An arginine on an exposed strand is the most distinctive residue of this site on a HutD family protein from Aquabacterium. Nonpolar side chains, a lysine and several loops make up much of the surrounding surface. The structures and outcomes described here come from a computational model and have not been verified by experiment.

Target sequence: MITHVVALPKGLTQLSLAALPRERWRNGKGWTRPVAQGGPAGAPSWRVSLAEITEAAPFSAFPGMDRTTVLVDGGPVSLVAPHQQWALSERGDRAHYGGELSLHNTAPERDTLFWNVMTARGRVSASVHLLHGALALPEQGHSLVWVLRGGYTLAGQPLPGLIHLGPQEGLHWRGGQHKLMLRATEPDSLLLHTLLTE

Starting design, an 86-residue minibinder: DDDDRRRRRRARRRAARDRDGGMSTAESIKQVLFQLEVKGDMAEGLLEMLEETDDPKAKKKIRKDLATLDEMIEDETDDLRDLLRQ

This is the structural model for those sequences.
């Protein structure tokens, strides 16, 4: 007898901090958890990752890429470059800059988690938004969702049931015909939506 | 009670929409109608699964999901009425 378990849509992947493997930085001063990437193998046109920072550290340069760095937990912390700096103190505070930029983070007051988005300039666009209420996942592009606070429920067809996302959980939706909706379940819910389009 | 919880949820959703910004009233109405359509379709699928499964744990989960959908549909109906009455 065949089971009647409905699988998740092919383009949908659930994410959690606990399940994402950690990679040590070459300089030993932080950790990265790859979340998702796209484009040619070996030369991705976009990449999203979580970085764990406990001390001041320089950022690697990535010529030809645009970057957005978002504070998702911890801080306060600053990103410092020769002619500009960003003070990141609240969840969702962010910096957008060219990957050529030479910068470092200051020592954070608490263990800190950054959401990093890198896109090949002129080939991939990223939008990064904070939302409190609801999100209809776009049919086009890649949607990466990360819950910063509270909770969200994902509904849609053909889901096997409602899916709940709490803090440090998320999803990757690769786009498609399926209609998928997120809705806040708690008063102070906050999510981060990264949309990558070519 | 249930009425107070519903009223508080309604107020929270209005506040969240205000904080999120970026949509006209017309766009908000379209979004709510779309949400209702999606949840109705999901509820139909879950009711079919409920009839087809014999596993008590699976039945319990489906019924809990249906109850949650029922509450969401109620909330979205409230939102639609608020938007139409502006």
């Amino acid at each position: 007898m065949i089971t009647h378990v409905v699988a998740l849509p092919k383009g949908l992947t659930q994410l959690s901090l606990a399940a994402l493997p950690r990679e040590r930085w070459r300089n030993g001063k932080g950790w990265t958890r790859p979340v998702a990437q796209g484009g040619p193998a070996g030369a991705p046109s976009w990449r999203v990752s979580l970085a764990e920072i406990t001390e001041a550290a320089p950022f690697s340069a990535f010529p030809g890429m645009d970057r957005t760095t978002v504070l998702v937990d911890g801080g306060p912390v600053s990103l410092v470059a020769p002619h500009q700096q960003w003070a990141l103190s609240e969840r969702g505070d962010r910096a957008h800059y060219g990957g050529e930029l030479s910068l470092h983070n200051t020592a954070p007051e608490r263990d800190t988690l950054f959401w990093n988005v890198m896109t090949a300039r002129g080939r991939v666009s990223a939008s990064v938004h904070l939302l409190h209420g609801a999100l209809a996942l776009p049919e086009q592009g890649h949607s990466l969702v990360w819950v910063l606070r509270g909770g969200y429920t994902l509904a849609g067809q053909p889901l096997p049931g409602l899916i709940h996302l709490g803090p440090q959980e998320g999803l990757h939706w690769r786009g498609g015909q399926h209609k998928l909706m997120l809705r806040a379940t708690e008063p102070d819910s906050l999510l981060l939506h990264t949309l990558l389009t070519e | 009670d249930d009425d107070d919880r519903r009223r508080r949820r309604r107020a929270r959703r209005r506040a969240a929409r205000d904080r999120d910004g970026g949509m006209s009233t017309a766009e908000s109405i379209k979004q709510v109608l779309f949400q209702l359509e999606v949840k109705g379709d999901m509820a139909e699928g879950l009711l079919e699964m409920l009839e087809e499964t014999d596993d008590p744990k699976a039945k319990k989960k489906i019924r809990k999901d249906l109850a949650t959908l029922d509450e969401m549909i109620e909330d979205e109906t409230d939102d639609l009425r608020d938007l139409l009455r502006q």

Initially, helix 1 of the binder lies against target H132 and P187. Helix 2 runs over target K179, M181 and the stretch from A155 to L162, and helix 3 meets target L162 and R183. Each candidate makes one change to the incumbent, the best design so far, and is compared with it.

## Candidate 1: Q35L

With Q35L, the model suggests, the binder may well bind far less avidly. Q35, on helix 2, rests against target M181. Leucine would seem a natural partner for methionine, yet the candidate has no reliable docked position. The glutamine's polar amide may matter here.

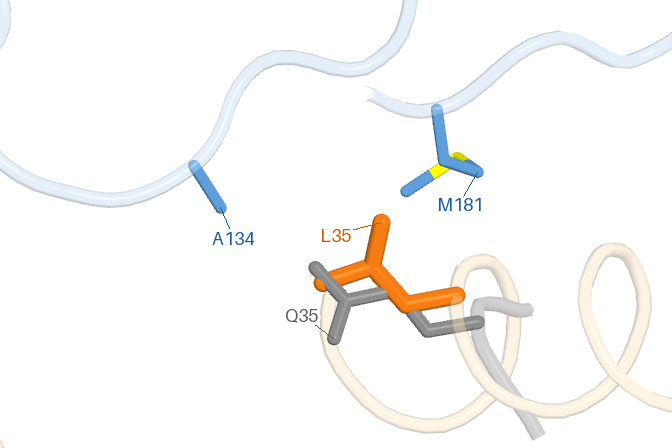
Q35L overlaid on the earlier pose near target A134 and M181, with the old side chain gray, the new one orange and target residues blue. Throughout, dashed lines are the polar contacts of just the one model drawn; only those that persist from model to model count as bonds in the text.

## Candidate 2: Q35F

With Q35F in place, the binder appears to fall far short of the incumbent in predicted binding. Again the model cannot settle on a binding mode. Both aliphatic and aromatic replacements fare poorly, which suggests that this position needs more than a nonpolar surface to set against target M181.

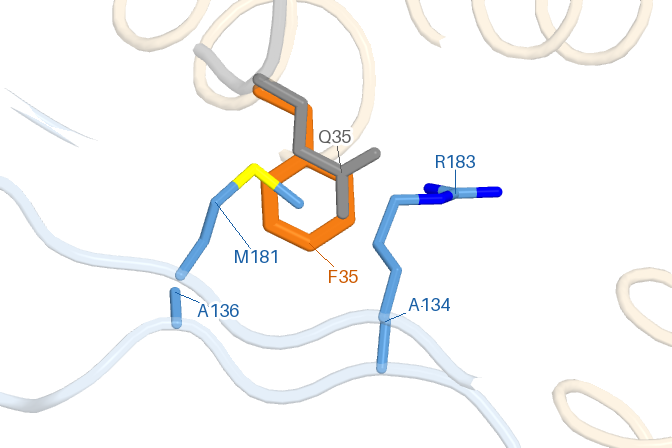
Q35F with target A134, A136, M181 and R183.

## Candidate 3: D41L

D41L is a large predicted loss for binding. D41, on helix 2, only grazes target Q157, and the leucine version cannot be placed with confidence. So slight a contact does not explain the loss, though a polar side chain may better suit this loop edge.

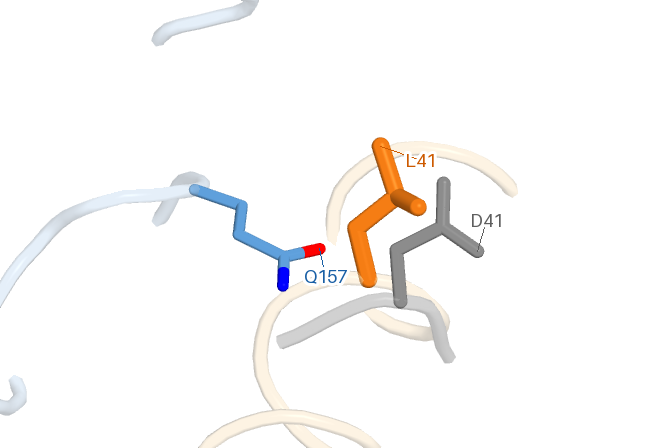
D41L overlaid on the earlier pose beside target Q157.

## Candidate 4: K39E

The computed outcome of K39E for engagement of the target is a large improvement. K39, on helix 2, hardly reaches target M181, whereas E39 settles against it. Along the same helix, E37 now meets target K179, V38 reaches target A155, and D41 forms a backbone hydrogen bond with target Q157. Binder F34 leaves target M181, M72 leaves target T153, and R9 no longer sits near the like charge of target R183.

Removing a positive charge from a face that approaches lysine and arginine probably lets the helix seat better. K39E is carried forward.

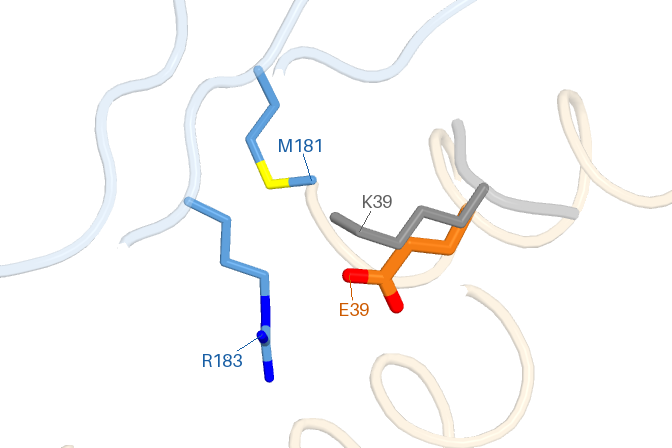
K39E with target M181 and R183.

## Candidate 5: L69E

With L69E, the modelled binder plausibly binds much worse. L69, on helix 3, makes a leucine-to-leucine contact with target L162, and the glutamate version has no dependable pose. A charge is probably costly in this nonpolar patch.

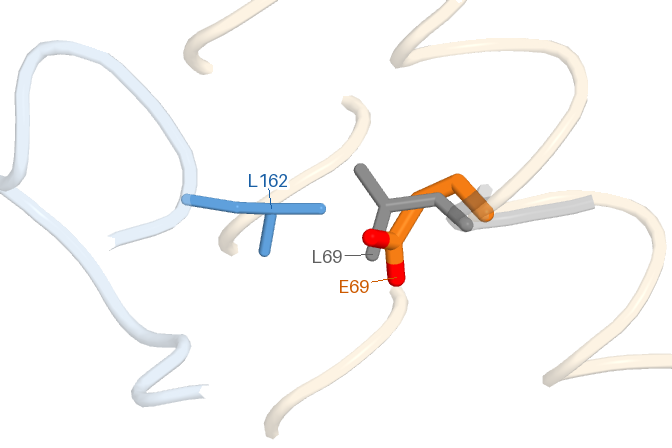
L69E overlaid on the earlier pose beside target L162.

## Candidate 6: E76Q

For E76Q, the prediction points to a possible affinity loss. In the incumbent, E76 of helix 3 lies along target R183 and forms a salt bridge with it. Q76 merely brushes target M181 and R183. Glutamine has nearly the same shape as glutamate, so the missing charge is the likely cause.

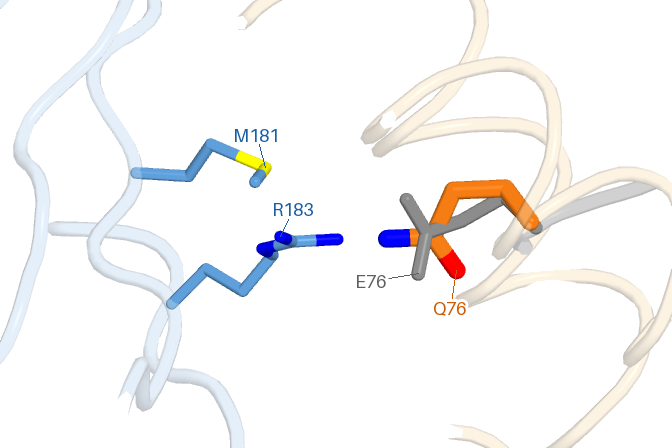
E76Q with target M181 and R183.

## Candidate 7: D65V

With D65V, the binder may well bind less avidly, according to the model. D65, on helix 3, touches target L162 and hydrogen-bonds to its backbone. Valine keeps the touch but cannot make the bond, and binder L69 also loses hold of L162. The aspartate seems to position the helix against this loop.

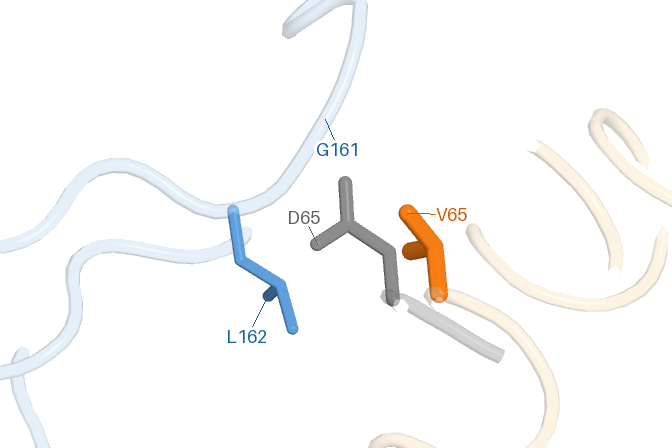
D65V with target G161 and L162.

## Candidate 8: E76W

With E76W in place, the binder appears to trail the incumbent by a wide margin in computed binding. The salt bridge to target R183 is no longer possible, and no convincing complex emerges. Tryptophan can stack on arginine, but here its bulk probably compounds the loss of charge.

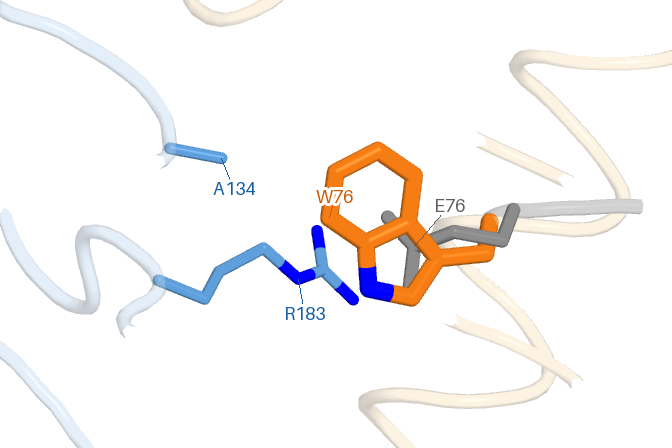
E76W with target A134 and R183.

## Candidate 9: D55L

D55L is expected to make little difference to binding. D55 sits in a binder loop and has no lasting contact with the target. Leucine just skims target I2, apparently too lightly to matter, and the incumbent stands.

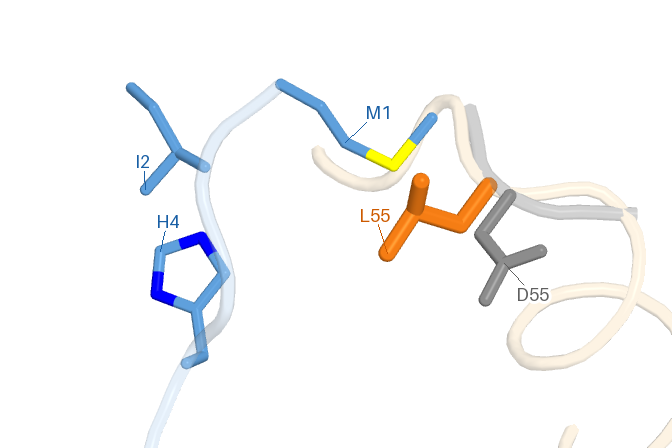
D55L with target M1, I2 and H4.

## Candidate 10: M42I

The predicted outcome of M42I for engagement of the target is a large loss. M42, on helix 2, spreads across target A155, G156, L159, G161 and L162. Isoleucine retains only A155 and G156. It is also hydrophobic, but shorter and branched near the backbone, so it probably lacks the reach and flexibility to follow this loop.

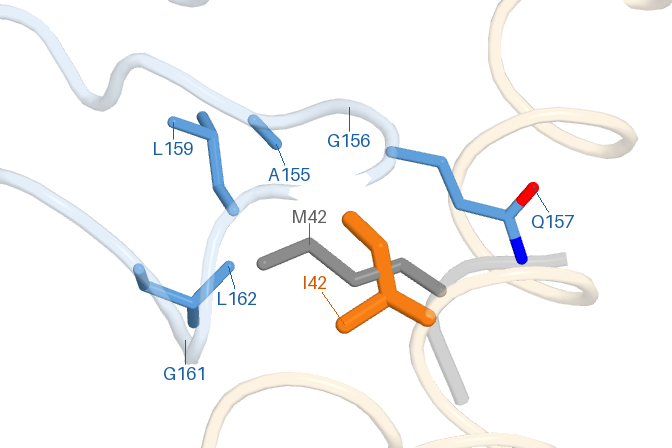
M42I with target A155, G156, Q157, L159, G161 and L162.

## Candidate 11: R12E

With R12E, the modelled binder plausibly binds about as well as before. Both side chains lie against target P187 from helix 1. That contact likely uses the nonpolar stem the two share, making the charge unimportant. R12 is retained.

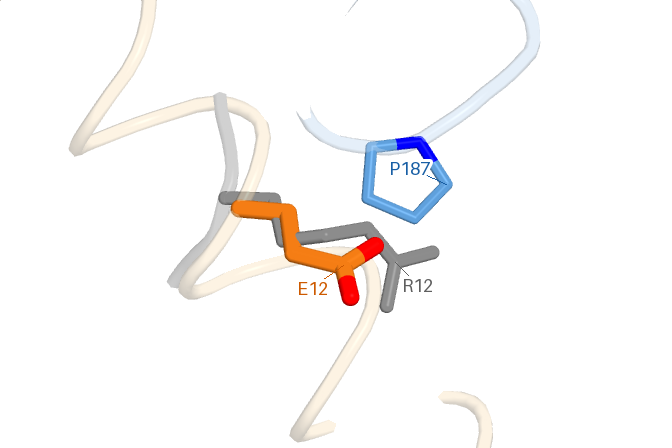
R12E beside target P187.

## Candidate 12: E39F

For E39F, the prediction is that affinity may be essentially unchanged. Phenylalanine trades the glutamate's contact with target M181 for target A155 and R183. Binder F34 regains M181 and Q35 hydrogen-bonds to R183, while E37 loses target K179 and V38 loses A155.

These shifts seem to cancel. Since a neutral ring does about as well as glutamate, the gain from K39E probably owes more to removing lysine than to adding an acid. E39 stays.

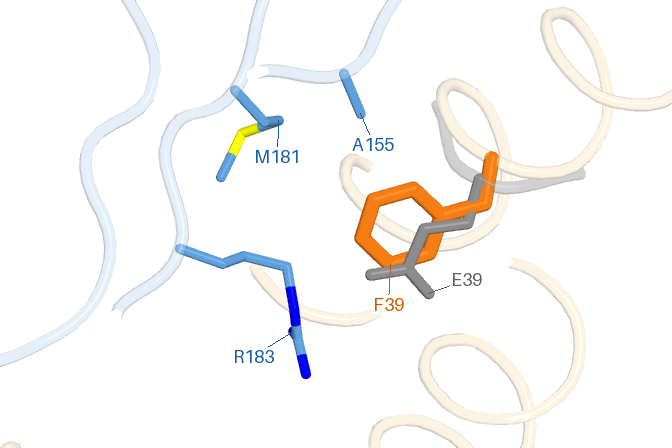
E39F with target A155, M181 and R183.

## Candidate 13: G45S

With G45S, the model suggests, the binder may well bind just as before. Glycine and serine at this helix 2 position both make only glancing contact with target Q157. Binder M49 picks up target V6 while M42 gives up target G156. There seems to be room for a small side chain but no benefit, and G45 is kept.

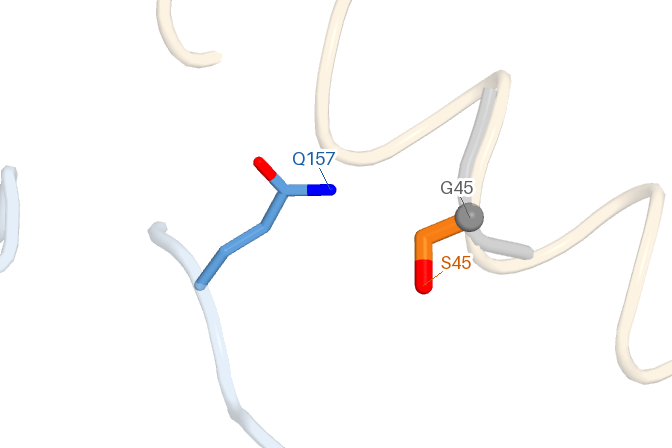
G45S beside target Q157.

## Candidate 14: F34Y

With F34Y in place, the binder appears to match the incumbent in predicted binding. Either ring, projecting from helix 2, rests on target A136 and K179. The added hydroxyl finds no new partner, and F34 remains.

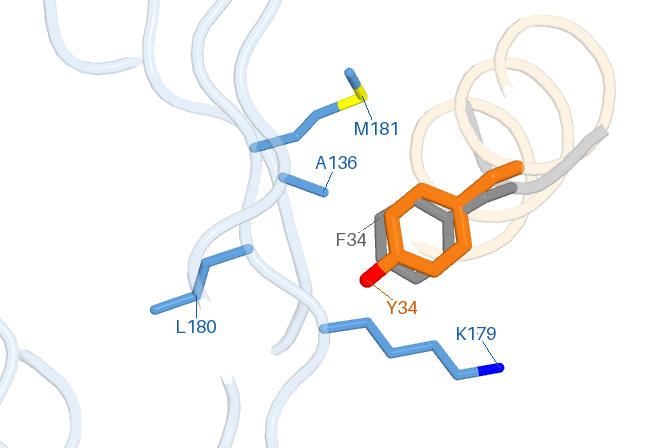
F34Y with target A136, K179, L180 and M181.

## Candidate 15: Q31L

Q31L is a predicted gain for binding. Q31, on helix 2, is in marginal contact with target A134, and leucine lightly touches both A134 and A136. A nonpolar side chain may suit these alanines and help stabilize the helix, but the contacts are too faint to explain the gain fully. Q31L is carried forward alongside K39E.

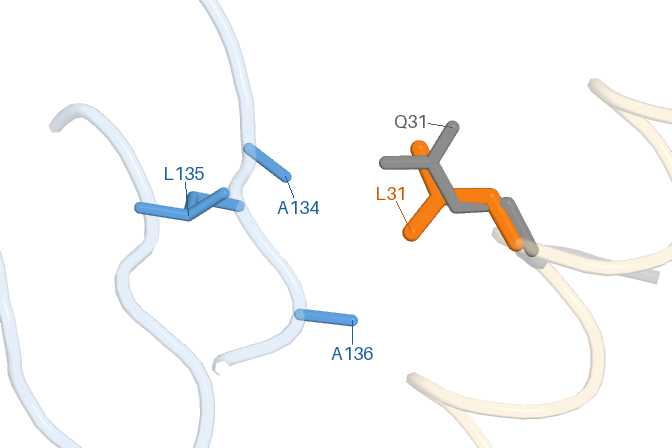
Q31L with target A134, L135 and A136.

## Candidate 16: K57E

The computed outcome of K57E for engagement of the target is no appreciable change. Neither residue at this helix 3 position makes sustained contact with the target. Unlike K39E, this charge reversal lies away from the interface, which probably explains the lack of effect. It is not adopted.

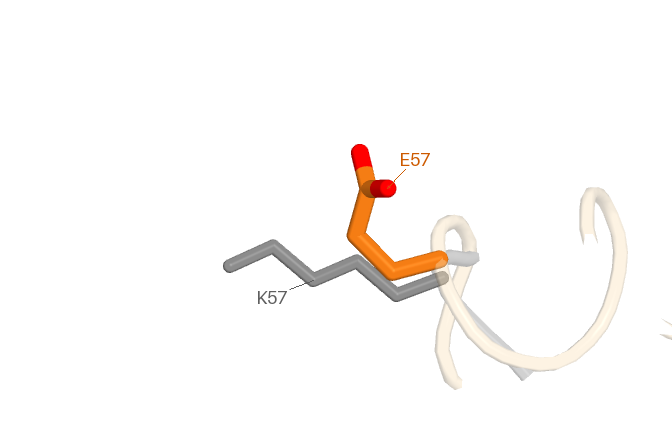
K57E, with no target residue close enough to be drawn.

## Candidate 17: E76Q

With E76Q, now in a design carrying L31, the modelled binder plausibly binds worse. The salt bridge and close contact with target R183 shrink to a faint touch, and binder E39 loses target M181. The agreement with candidate 6 strengthens the case for a negative charge here.

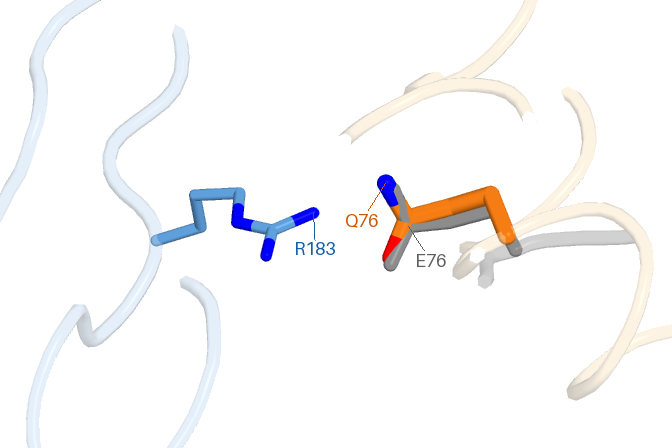
E76Q beside target R183.

## What the predictions favor

The best design overall carries K39E and Q31L. It is predicted to bind far better than the starting design, and its interface is modelled with confidence.

Final sequence: DDDDRRRRRRARRRAARDRDGGMSTAESIKLVLFQLEVEGDMAEGLLEMLEETDDPKAKKKIRKDLATLDEMIEDETDDLRDLLRQ

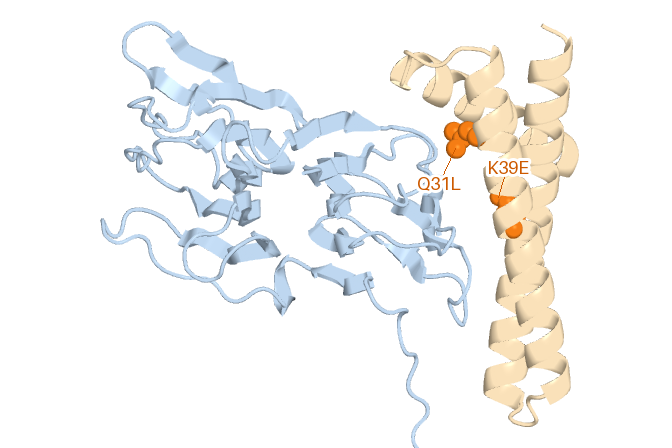
The final complex, with the target pale blue, the binder pale orange and side chains that differ from the start shown as orange spheres.

The predictions favor acidic side chains opposite the target's positive charges. Binder D75 and E76 form salt bridges with target R183, and E37 forms one with target K179. Of these only E76 is tested, and neither glutamine nor tryptophan replaces it. Binder position 39 accepts glutamate or phenylalanine, but lysine is best avoided.

The target loop around L162 calls for a long, flexible methionine at binder position 42, a nonpolar leucine at 69 and a hydrogen-bonding aspartate at 65. On helix 1, binder D20 hydrogen-bonds to target H132 and G133, although no candidate probes its importance.

Added hydrophobicity is favored only selectively. Leucine helps at binder position 31, near the target's alanines, whereas the nonpolar replacements tried for Q35 and D41 are strongly disfavored. Binder positions 12, 34, 45, 55 and 57 tolerate the changes tried without predicted benefit. The model thus favors a binder that keeps its polar anchors, fits the L162 loop closely and carries no lysine at position 39.